# Fitting a nanobody to a helical face of a sigma factor domain

A surface that mixes exposed hydrocarbon with charges of both signs sets a binder two tasks. It must cover the nonpolar groups, and it must offer a partner to each charge it shields from water. The target here, an RNA polymerase sigma factor 70 region 4 type 2 domain-containing protein from Eubacteriales, presents such a surface on its helices. The binder is a nanobody (VHH). All structures and binding outcomes described here are computed predictions, not measurements.

Target sequence: MQNNLTLYANSKEAHFKMLYSAFDIVNNINEKIAELSSSAGDNNLSMYEIERLKNAKNELLRKRIRFIKFSAMLPYKQEKVLEMRCEKGMSWKSIATALQLGVATVKQIFNQIETDAEKYGGIF

Starting nanobody: QVQLVESGGGLVQAGGSLRLSCAASGIISIIELMGWYRQAPGKERELVAGISPIDGDTYYADSVKGRFTISRDNAKNTVYLQMNSLKPEDTAVYYCAAYARGPRLAKYWGQGTQVTVSS

This is the structural model for those sequences.
């Protein structure tokens, strides 16, 4: 797993997907910390890496809480577009069919979500 | 698993007050956000107010700011919505909701409680 969370998410959409999966990433970080703690204990490089991983975990959790607050404030249909795209991995066409909207409208809704998330702050 | 039980709804005249309660049970440590939503007939469900048990931040829909107050009793794992200066347009079914961590973001809903504001 990469130590820099921005490397998993080089777009706003990818950031949203990462934040939906944050618990899996936290579990992987905790497993790495446990391995480093048990195998190296007296190595300065290992202690530096453990602290770096703890910081990455804390930053991810802060962003996730901001993201959950932001998503909860969205109008219901916008929250559904975000969930279908980024949590469920649905195609634009499948989302449009499910919501009885045009594909262009779904994409416009998603672009607005990305813009609003950037203005909200603390997500990216 | 999280279970949510609402109480406190009812009929009230405009200008009156009600206090809703939402008791959470189950695995409380995974709750990241709790809040109240409402749904009037023929309308989409909308956020009313929310509170984070992690940092205590509160937030409100513009339509209720200054009139409604959300709070949490950590010892009882209960969230309250104090609704003052009620208006007929506040008439709706009010739902407690919780967002919880897990492999996927899980949302839990109560069964809802009716609030009716007569003019």
């Amino acid at each position: 797993m990469q130590n820099n969370l921005t490397l998993y998410a080089n777009s706003k959409e990818a950031h949203f997907k990462m934040l939906y999966s944050a618990f899996d990433i936290v579990n992987n970080i905790n497993e790495k910390i446990a391995e480093l703690s048990s195998s190296a204990g007296d190595n300065n490089l290992s202690m530096y890496e453990i602290e770096r991983l703890k910081n990455a975990k804390n930053e991810l959790l802060r962003k996730r809480i901001r993201f959950i607050k932001f998503s909860a404030m969205l109008p219901y249909k916008q929250e559904k577009v975000l969930e279908m795209r980024c949590e469920k991995g649905m195609s634009w066409k499948s989302i449009a069919t499910a919501l009885q909207l045009g594909v262009a409208t779904v994409k416009q809704i998603f672009n607005q979500i990305e813009t609003d998330a950037e203005k909200y702050g603390g997500i990216f | 698993q999280v279970q949510l039980v609402e109480s406190g709804g009812g009929l009230v005249q405009a200008g009156g007050s009600l206090r809703l309660s939402c008791a959470a049970s189950g695995i409380i440590s995974i709750i990241e956000l709790m809040g109240w939503y409402r749904q009037a007939p023929g309308k989409e469900r909308e956020l009313v107010a929310g509170i984070s048990p992690i940092d205590g931040d509160t937030y409100y829909a513009d339509s209720v700011k200054g009139r409604f107050t959300i709070s949490r009793d950590n010892a009882k794992n209960t969230v309250y919505l104090q609704m003052n200066s009620l208006k007929p347009e506040d008439t709706a079914v009010y739902y407690c909701a919780a967002y919880a961590r897990g492999p996927r973001l899980a949302k839990y809903w109560g069964q809802g409680t009716q609030v009716t504001v007569s003019s």

Residues are numbered sequentially along each chain, without an antibody numbering scheme. Each mutant is made from, and compared with, the best nanobody so far, called the template.

## The charged borders and the nonpolar centre

In the starting model, target Ile65, Ile68, Ala72 and Met73 form a nonpolar strip. The nanobody's first two binding loops, CDR1 and CDR2, bring acidic side chains to target Arg64 and Lys69, respectively. CDR3 brings basic ones to target Glu79, Glu83 and Glu87.

The first mutant, p.Asp55Met in CDR2, is predicted to bind more weakly. In the template, binder Asp55 forms a salt bridge with target Lys69, which uncharged methionine cannot reproduce. That is a plausible cause, although the mutant cannot be placed reliably on the target.

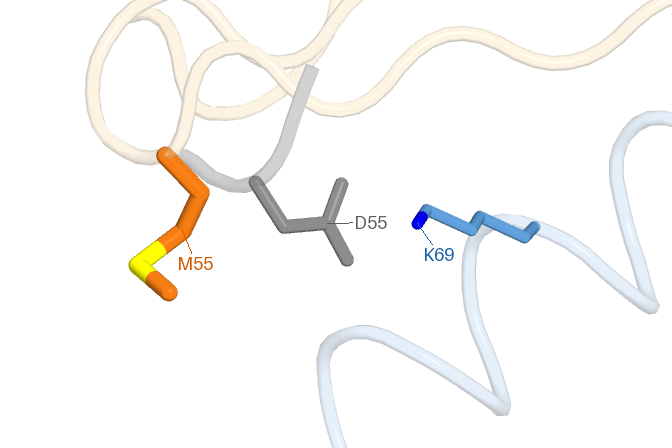
The p.Asp55Met mutation beside target Lys69, with the old side chain in gray, the new one in orange and the target residue in blue. In every panel, a dashed line is a polar contact in that particular model; the description keeps to bonds found in a majority of the models.

With p.Lys107Thr in CDR3, predicted affinity falls. Binder Lys107 pairs with target Glu79 and Glu83, whereas threonine is short and neutral. The mutant's binding geometry is uncertain, but the result suggests that this acidic patch favors a long, positive side chain.

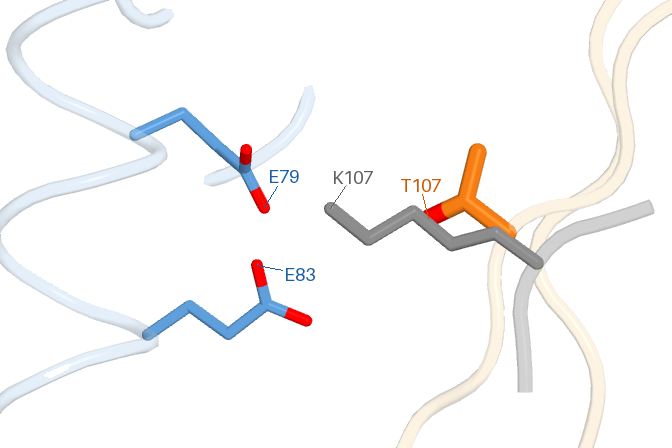
The p.Lys107Thr mutation with target Glu79 and Glu83.

The CDR3 mutation p.Tyr99Thr leaves predicted affinity about the same, and the template is retained. Binder Tyr99 rests against target Ile68 and Ala72 and hydrogen bonds to Glu79. Threonine keeps only the Ile68 contact, so the tyrosine's other interactions appear to bring little net benefit here.

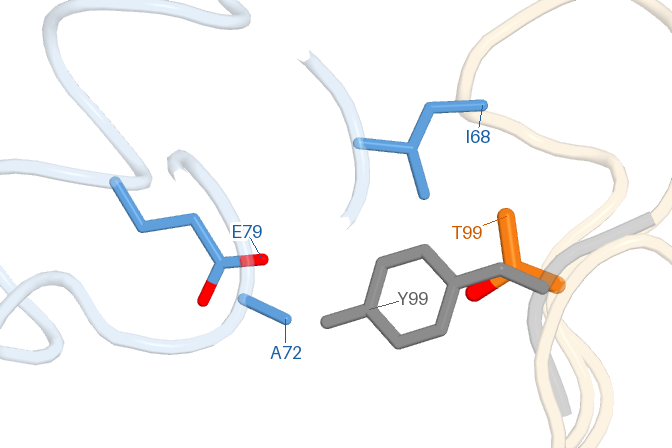
The p.Tyr99Thr mutation with target Ile68, Ala72 and Glu79.

The CDR2 mutant p.Ser52Glu is predicted to bind more weakly. Binder Ser52 only grazes target Ile65 and Lys69, and no dependable arrangement emerges for glutamate. An acid near a lysine may look attractive, but binder Asp55 and Asp57 already serve that lysine, and another carboxylate may repel them.

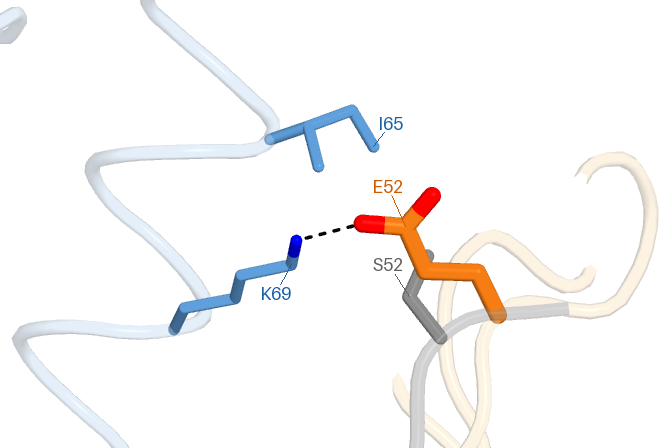
The p.Ser52Glu mutation with target Ile65 and Lys69.

Combining p.Ser52Ala, p.Pro103Ser and p.Ala106Lys lowers predicted affinity. Binder Ser52 makes only marginal contact, and Pro103 and Ala106 in CDR3 make none that persists. With the mutant's placement also unresolved, the contacts do not explain the loss.

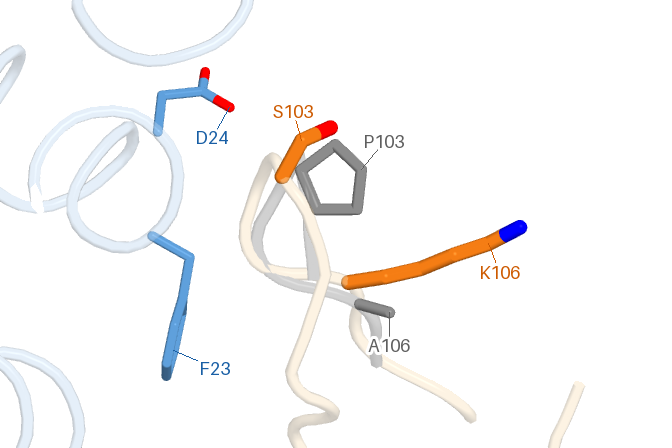
The p.Pro103Ser and p.Ala106Lys mutations with target Phe23 and Asp24.

A mutant carrying p.Glu32Ile, p.Asp57Phe and p.Leu105Asp is predicted to bind far more weakly. In the template, binder Glu32 bridges to target Arg64 and touches Ile68, while binder Asp57 bridges to target Lys69. Binder Leu105 lies against target Tyr20 and Ile68, its backbone hydrogen bonded to Glu87. The mutations remove paired charges and put a charge at a nonpolar contact. Any of them could be costly, and there is no trustworthy model of the complex to distinguish them.

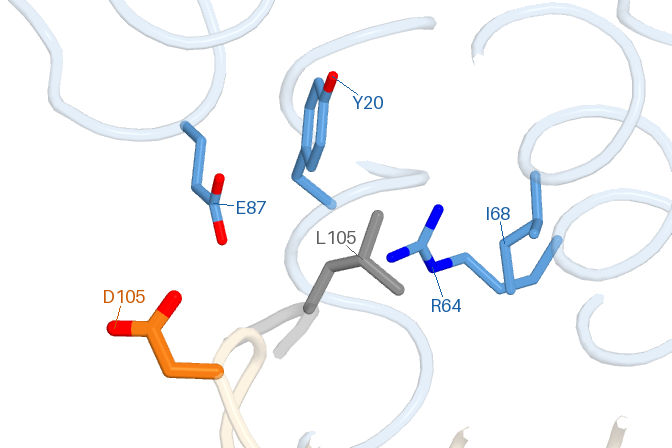
The p.Leu105Asp mutation with target Tyr20, Arg64, Ile68 and Glu87.

## CDR2 around target Lys69 and Met73

When p.Ser52Leu, p.Asp57Glu and p.Tyr59Met are made together, predicted affinity rises sharply, and this mutant becomes the template. Binder Leu52 now presses against target Lys69, which serine hardly reaches, and binder Glu57 preserves the salt bridge. Binder Met59 retains the tyrosine's contact with target Met73 and also meets Lys69.

Lysine has a hydrocarbon stem beneath its charged tip, so covering the stem while pairing the tip may account for the gain, though no single mutation can be credited. Elsewhere, binder Leu47 gains contact with target Ala72, and binder Arg104 forms a salt bridge with target Glu87. Binder Leu33 leaves target Lys69, and binder Leu105 loses its backbone bond to target Glu87.

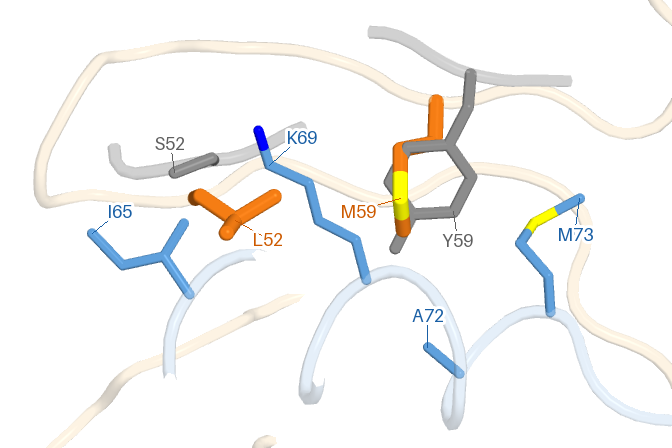
The p.Tyr59Met and p.Ser52Leu mutations with target Ile65, Lys69, Ala72 and Met73.

The combination of p.Glu57Phe, p.Met59Phe and p.Lys107Gln is predicted to bind much more weakly. It removes the charges that pair with target Lys69 and Glu79, and substitutes a rigid ring for the flexible methionine lying across target Lys69 and Met73. No convincing complex results, so both lost charge pairing and poor fit remain possible causes.

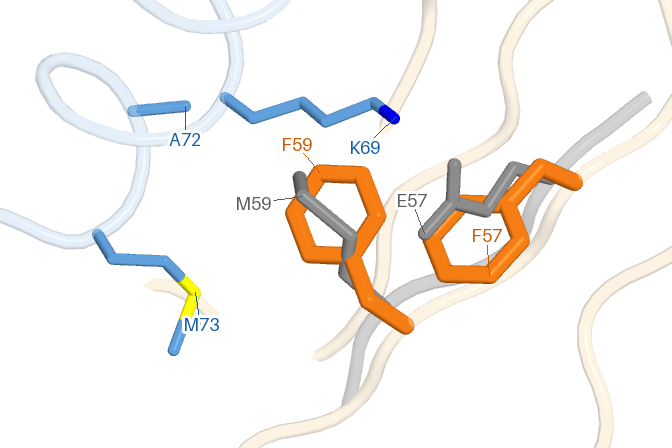
The p.Met59Phe and p.Glu57Phe mutations, overlaid on the template's pose, with target Lys69, Ala72 and Met73.

## CDR3 between target Tyr20 and Glu87

Predicted affinity falls with p.Met59Tyr, p.Pro103Ser and p.Arg104Thr. The restored tyrosine still contacts target Lys69 and Met73, and the serine, like proline, only skims the target near Asp24. Binder Thr104 stays against target Glu87 but replaces the salt bridge with a hydrogen bond. Binder Glu32 gains contact with target Ile68, while binder Leu47 loses target Ala72. These modest exchanges identify no clear cause.

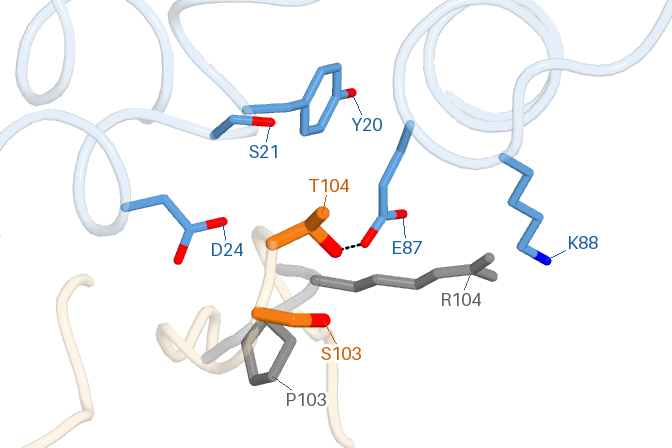
The p.Arg104Thr and p.Pro103Ser mutations with target Tyr20, Ser21, Asp24, Glu87 and Lys88.

The mutant with p.Ala100Val, p.Pro103Arg and p.Arg104Thr is predicted to bind far more tightly and becomes the template. Binder Thr104 gives up the arginine's salt bridge but nestles against target Tyr20 and Glu87, hydrogen bonds to Glu87, and bonds through its backbone to target Arg64. Binder Glu32 again gains target Ile68. Binder Arg103 merely brushes target Tyr20, and binder Val100, like the alanine it replaces, has no lasting contact.

Because the preceding mutant also contains Thr104, that residue does not guarantee a gain. Its neighbors may shape the loop to seat it better, and the retention of binder Met59 may also matter.

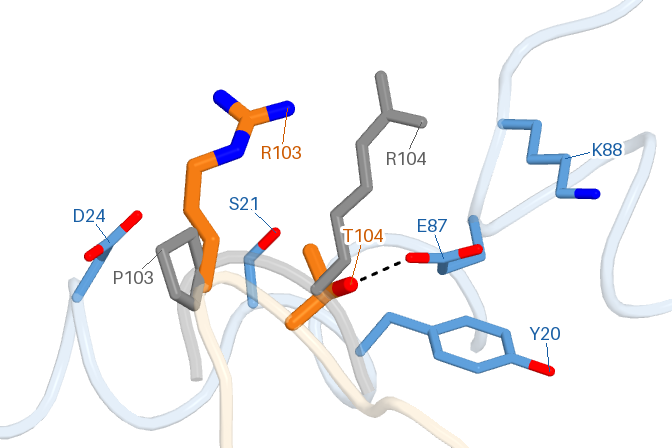
The p.Arg104Thr and p.Pro103Arg mutations with target Tyr20, Ser21, Asp24, Glu87 and Lys88.

On this template, p.Leu105Phe causes a steep fall in predicted affinity. Binder Leu105 fits against target Tyr20 and Ile68, whereas the mutant has no well-defined placement. Phenylalanine is also hydrophobic, so its larger, flatter shape is the likely difficulty.

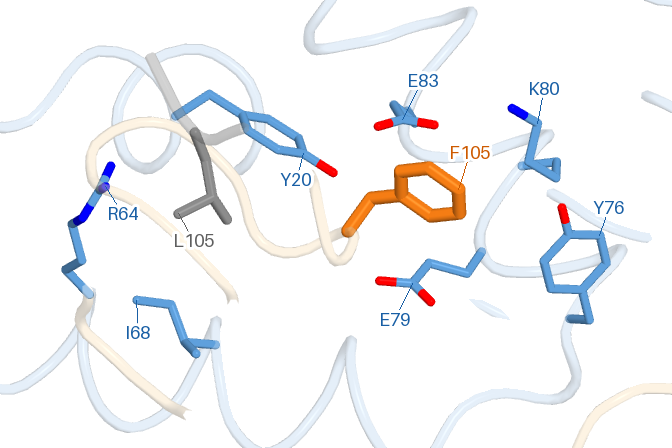
The p.Leu105Phe mutation, overlaid on the template's pose, among target residues including Tyr20, Arg64, Ile68 and Glu83.

The mutant p.Leu105Gln is predicted to bind far more weakly. Glutamine is closer to leucine in size, but would bring a polar amide to target Tyr20 and Ile68. Its actual position is uncertain. Together, these single mutations suggest that the site selects for both shape and nonpolar character.

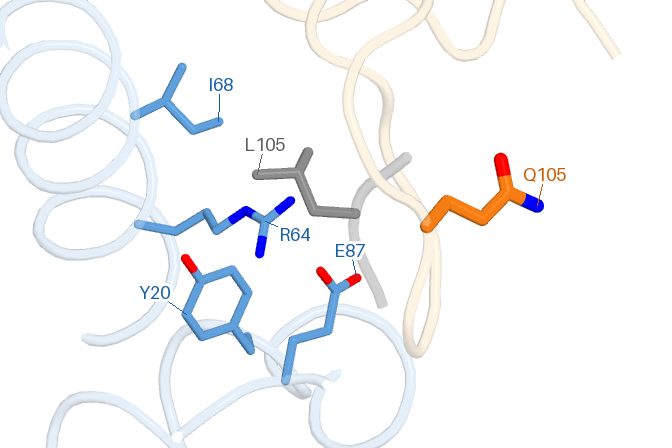
The p.Leu105Gln mutation with target Tyr20, Arg64, Ile68 and Glu87.

## The surface around target Arg64 and Ile68

With p.Glu32Gln, p.Tyr99Phe and p.Arg103Lys, predicted affinity falls greatly. Binder Gln32 touches target Phe23 and Ile68 but offers Arg64 a hydrogen bond in place of a salt bridge. Binder Phe99 keeps target Ala72 but lacks the hydroxyl that bonds to Glu79, and binder Lys103 remains peripheral.

Binder Thr104 also loses target Tyr20 and Arg64, and framework Arg45 loses target Tyr76. New bonds from binder Leu105 and Lys107 to target Glu87 and Glu83, respectively, apparently do not compensate. Even conservative substitutions can rearrange contacts well beyond their own positions.

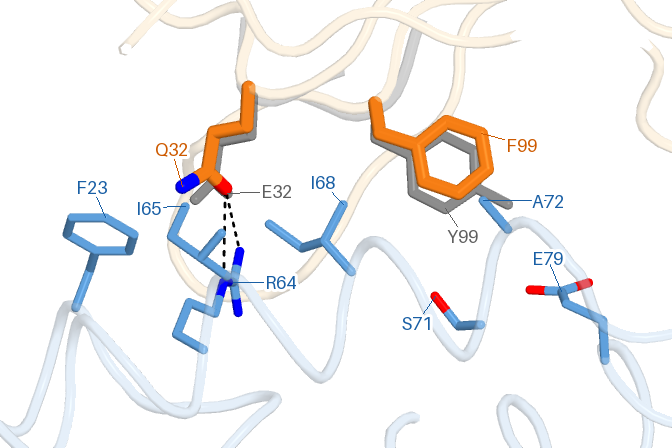
The p.Glu32Gln and p.Tyr99Phe mutations among target residues including Phe23, Arg64, Ile68, Ala72 and Glu79.

Much weaker binding is predicted for p.Glu32Asp, p.Leu105Ala and p.Lys107Arg together. The charges facing target Arg64 and Glu79 survive with altered reach, while alanine removes most of the side chain that meets target Tyr20 and Ile68. Lost packing would fit the other results at binder position 105, but the mutant's geometry is unresolved and the effects cannot be separated.

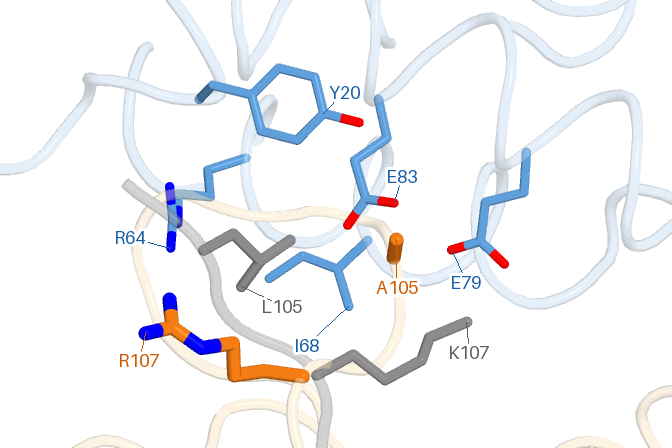
The p.Leu105Ala and p.Lys107Arg mutations, overlaid on the template's pose, with target Tyr20, Arg64, Ile68, Glu79 and Glu83.

Introducing p.Met59Ile, p.Tyr99Asn and p.Thr104Ile sharply lowers predicted affinity. Binder Ile59 keeps target Lys69 but loses Met73, and binder Asn99 makes no stable contact. Binder Ile104 exchanges the threonine's hydrogen bonds for packing against target Tyr20, Phe67 and Ser71. The nanobody shifts, moving its Leu105 from target Tyr20 and Ile68 onto Glu79 and Glu83 and breaking the salt bridge of its Lys107. A leucine facing acidic residues is probably a poor exchange.

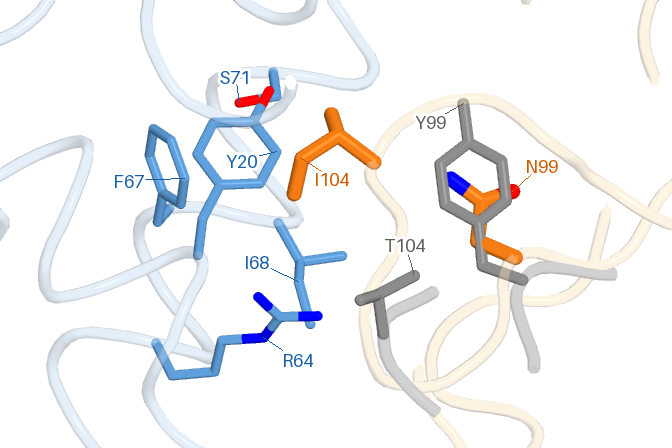
The p.Thr104Ile and p.Tyr99Asn mutations, with the template overlaid on the mutant's pose, beside target Tyr20, Arg64, Phe67, Ile68 and Ser71.

The mutant bearing p.Leu52Ala, p.Glu57Asp and p.Leu105Ile is predicted to bind more weakly. Binder Ile105 still meets target Tyr20 and Ile68, and binder Asp57 touches and pairs with target Lys69, but the alanine scarcely reaches that lysine. Framework Arg45 loses target Tyr76. Binder Asp55 and Lys107 gain salt bridges to target Lys69 and Glu83, respectively, which suggests that extra charge pairs need not make up for lost packing.

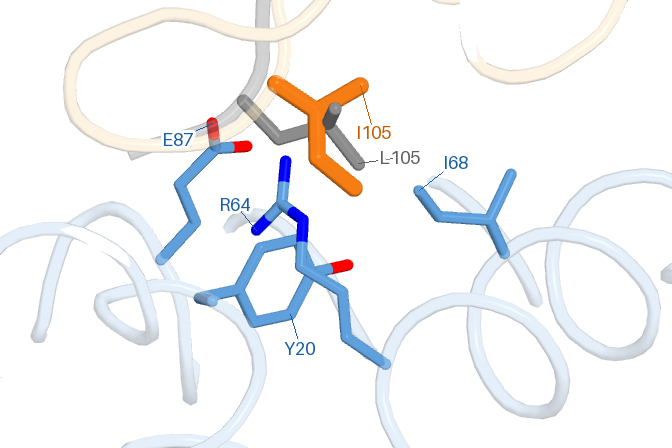
The p.Leu105Ile mutation with target Tyr20, Arg64, Ile68 and Glu87.

## The acidic edge at target Glu87

With p.Ala106Lys alone, predicted affinity rises, and the mutation is carried forward. Alanine has no persistent contact, whereas binder Lys106 reaches target Glu87 and forms a salt bridge, the likely source of the gain. Binder Leu33 and Tyr99 add contacts around target Ser71 and Ala72, although binder Thr104 loses target Tyr20 and Arg64.

The same mutation appears earlier in a combination predicted to bind more weakly. Its companions may be responsible there, or binder Arg104, then engaged with target Glu87, may leave little role for another positive charge.

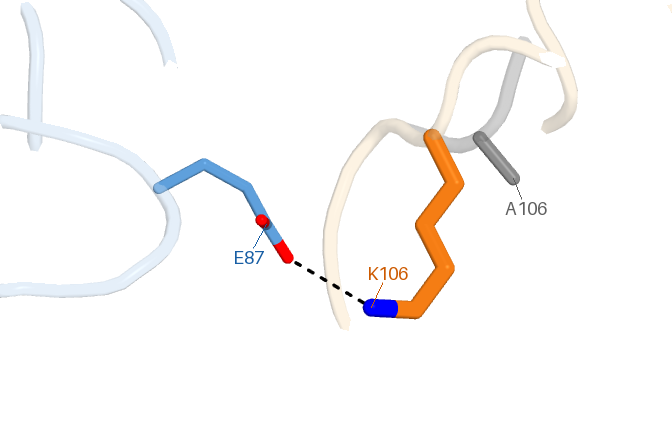
The p.Ala106Lys mutation with target Glu87.

## The interface as a whole

This last mutant is the best design overall and is predicted to bind far more tightly than the starting nanobody. It carries p.Ser52Leu, p.Asp57Glu, p.Tyr59Met, p.Ala100Val, p.Pro103Arg, p.Arg104Thr and p.Ala106Lys, and its interface is modeled with confidence.

Final nanobody: QVQLVESGGGLVQAGGSLRLSCAASGIISIIELMGWYRQAPGKERELVAGILPIDGETMYADSVKGRFTISRDNAKNTVYLQMNSLKPEDTAVYYCAAYVRGRTLKKYWGQGTQVTVSS

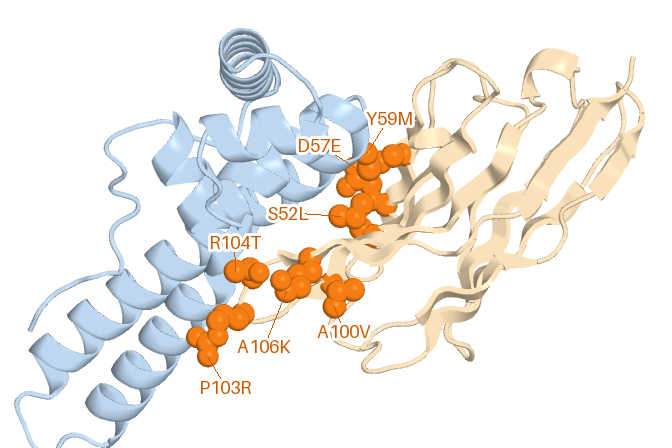
The final complex, with the target in pale blue, the binder in pale orange and side chains that differ from the start as orange spheres.

The predictions favor a binder with closely fitted nonpolar contacts bordered by complementary charges. The clearest preference is for leucine at binder position 105, against target Tyr20 and Ile68. Binder Leu52, Glu57 and Met59 are favored as a group, covering target Lys69 and Met73 while pairing the lysine's charge. Binder Leu33, Leu47 and Tyr99 cover more of the nonpolar strip, though threonine is tolerated at 99 in the starting design. Framework Glu44, Arg45 and Trp109 meet target Tyr76, but their contribution is untested.

At the borders, the models favor glutamate at binder position 32 for target Arg64, and lysines at 106 and 107 for target Glu87 and Glu79. The small, polar binder Thr104 is favored in the company of Val100 and Arg103. The predictions argue against neutralizing paired charges, adding an acid at binder position 52, or placing an aromatic or polar side chain at 105.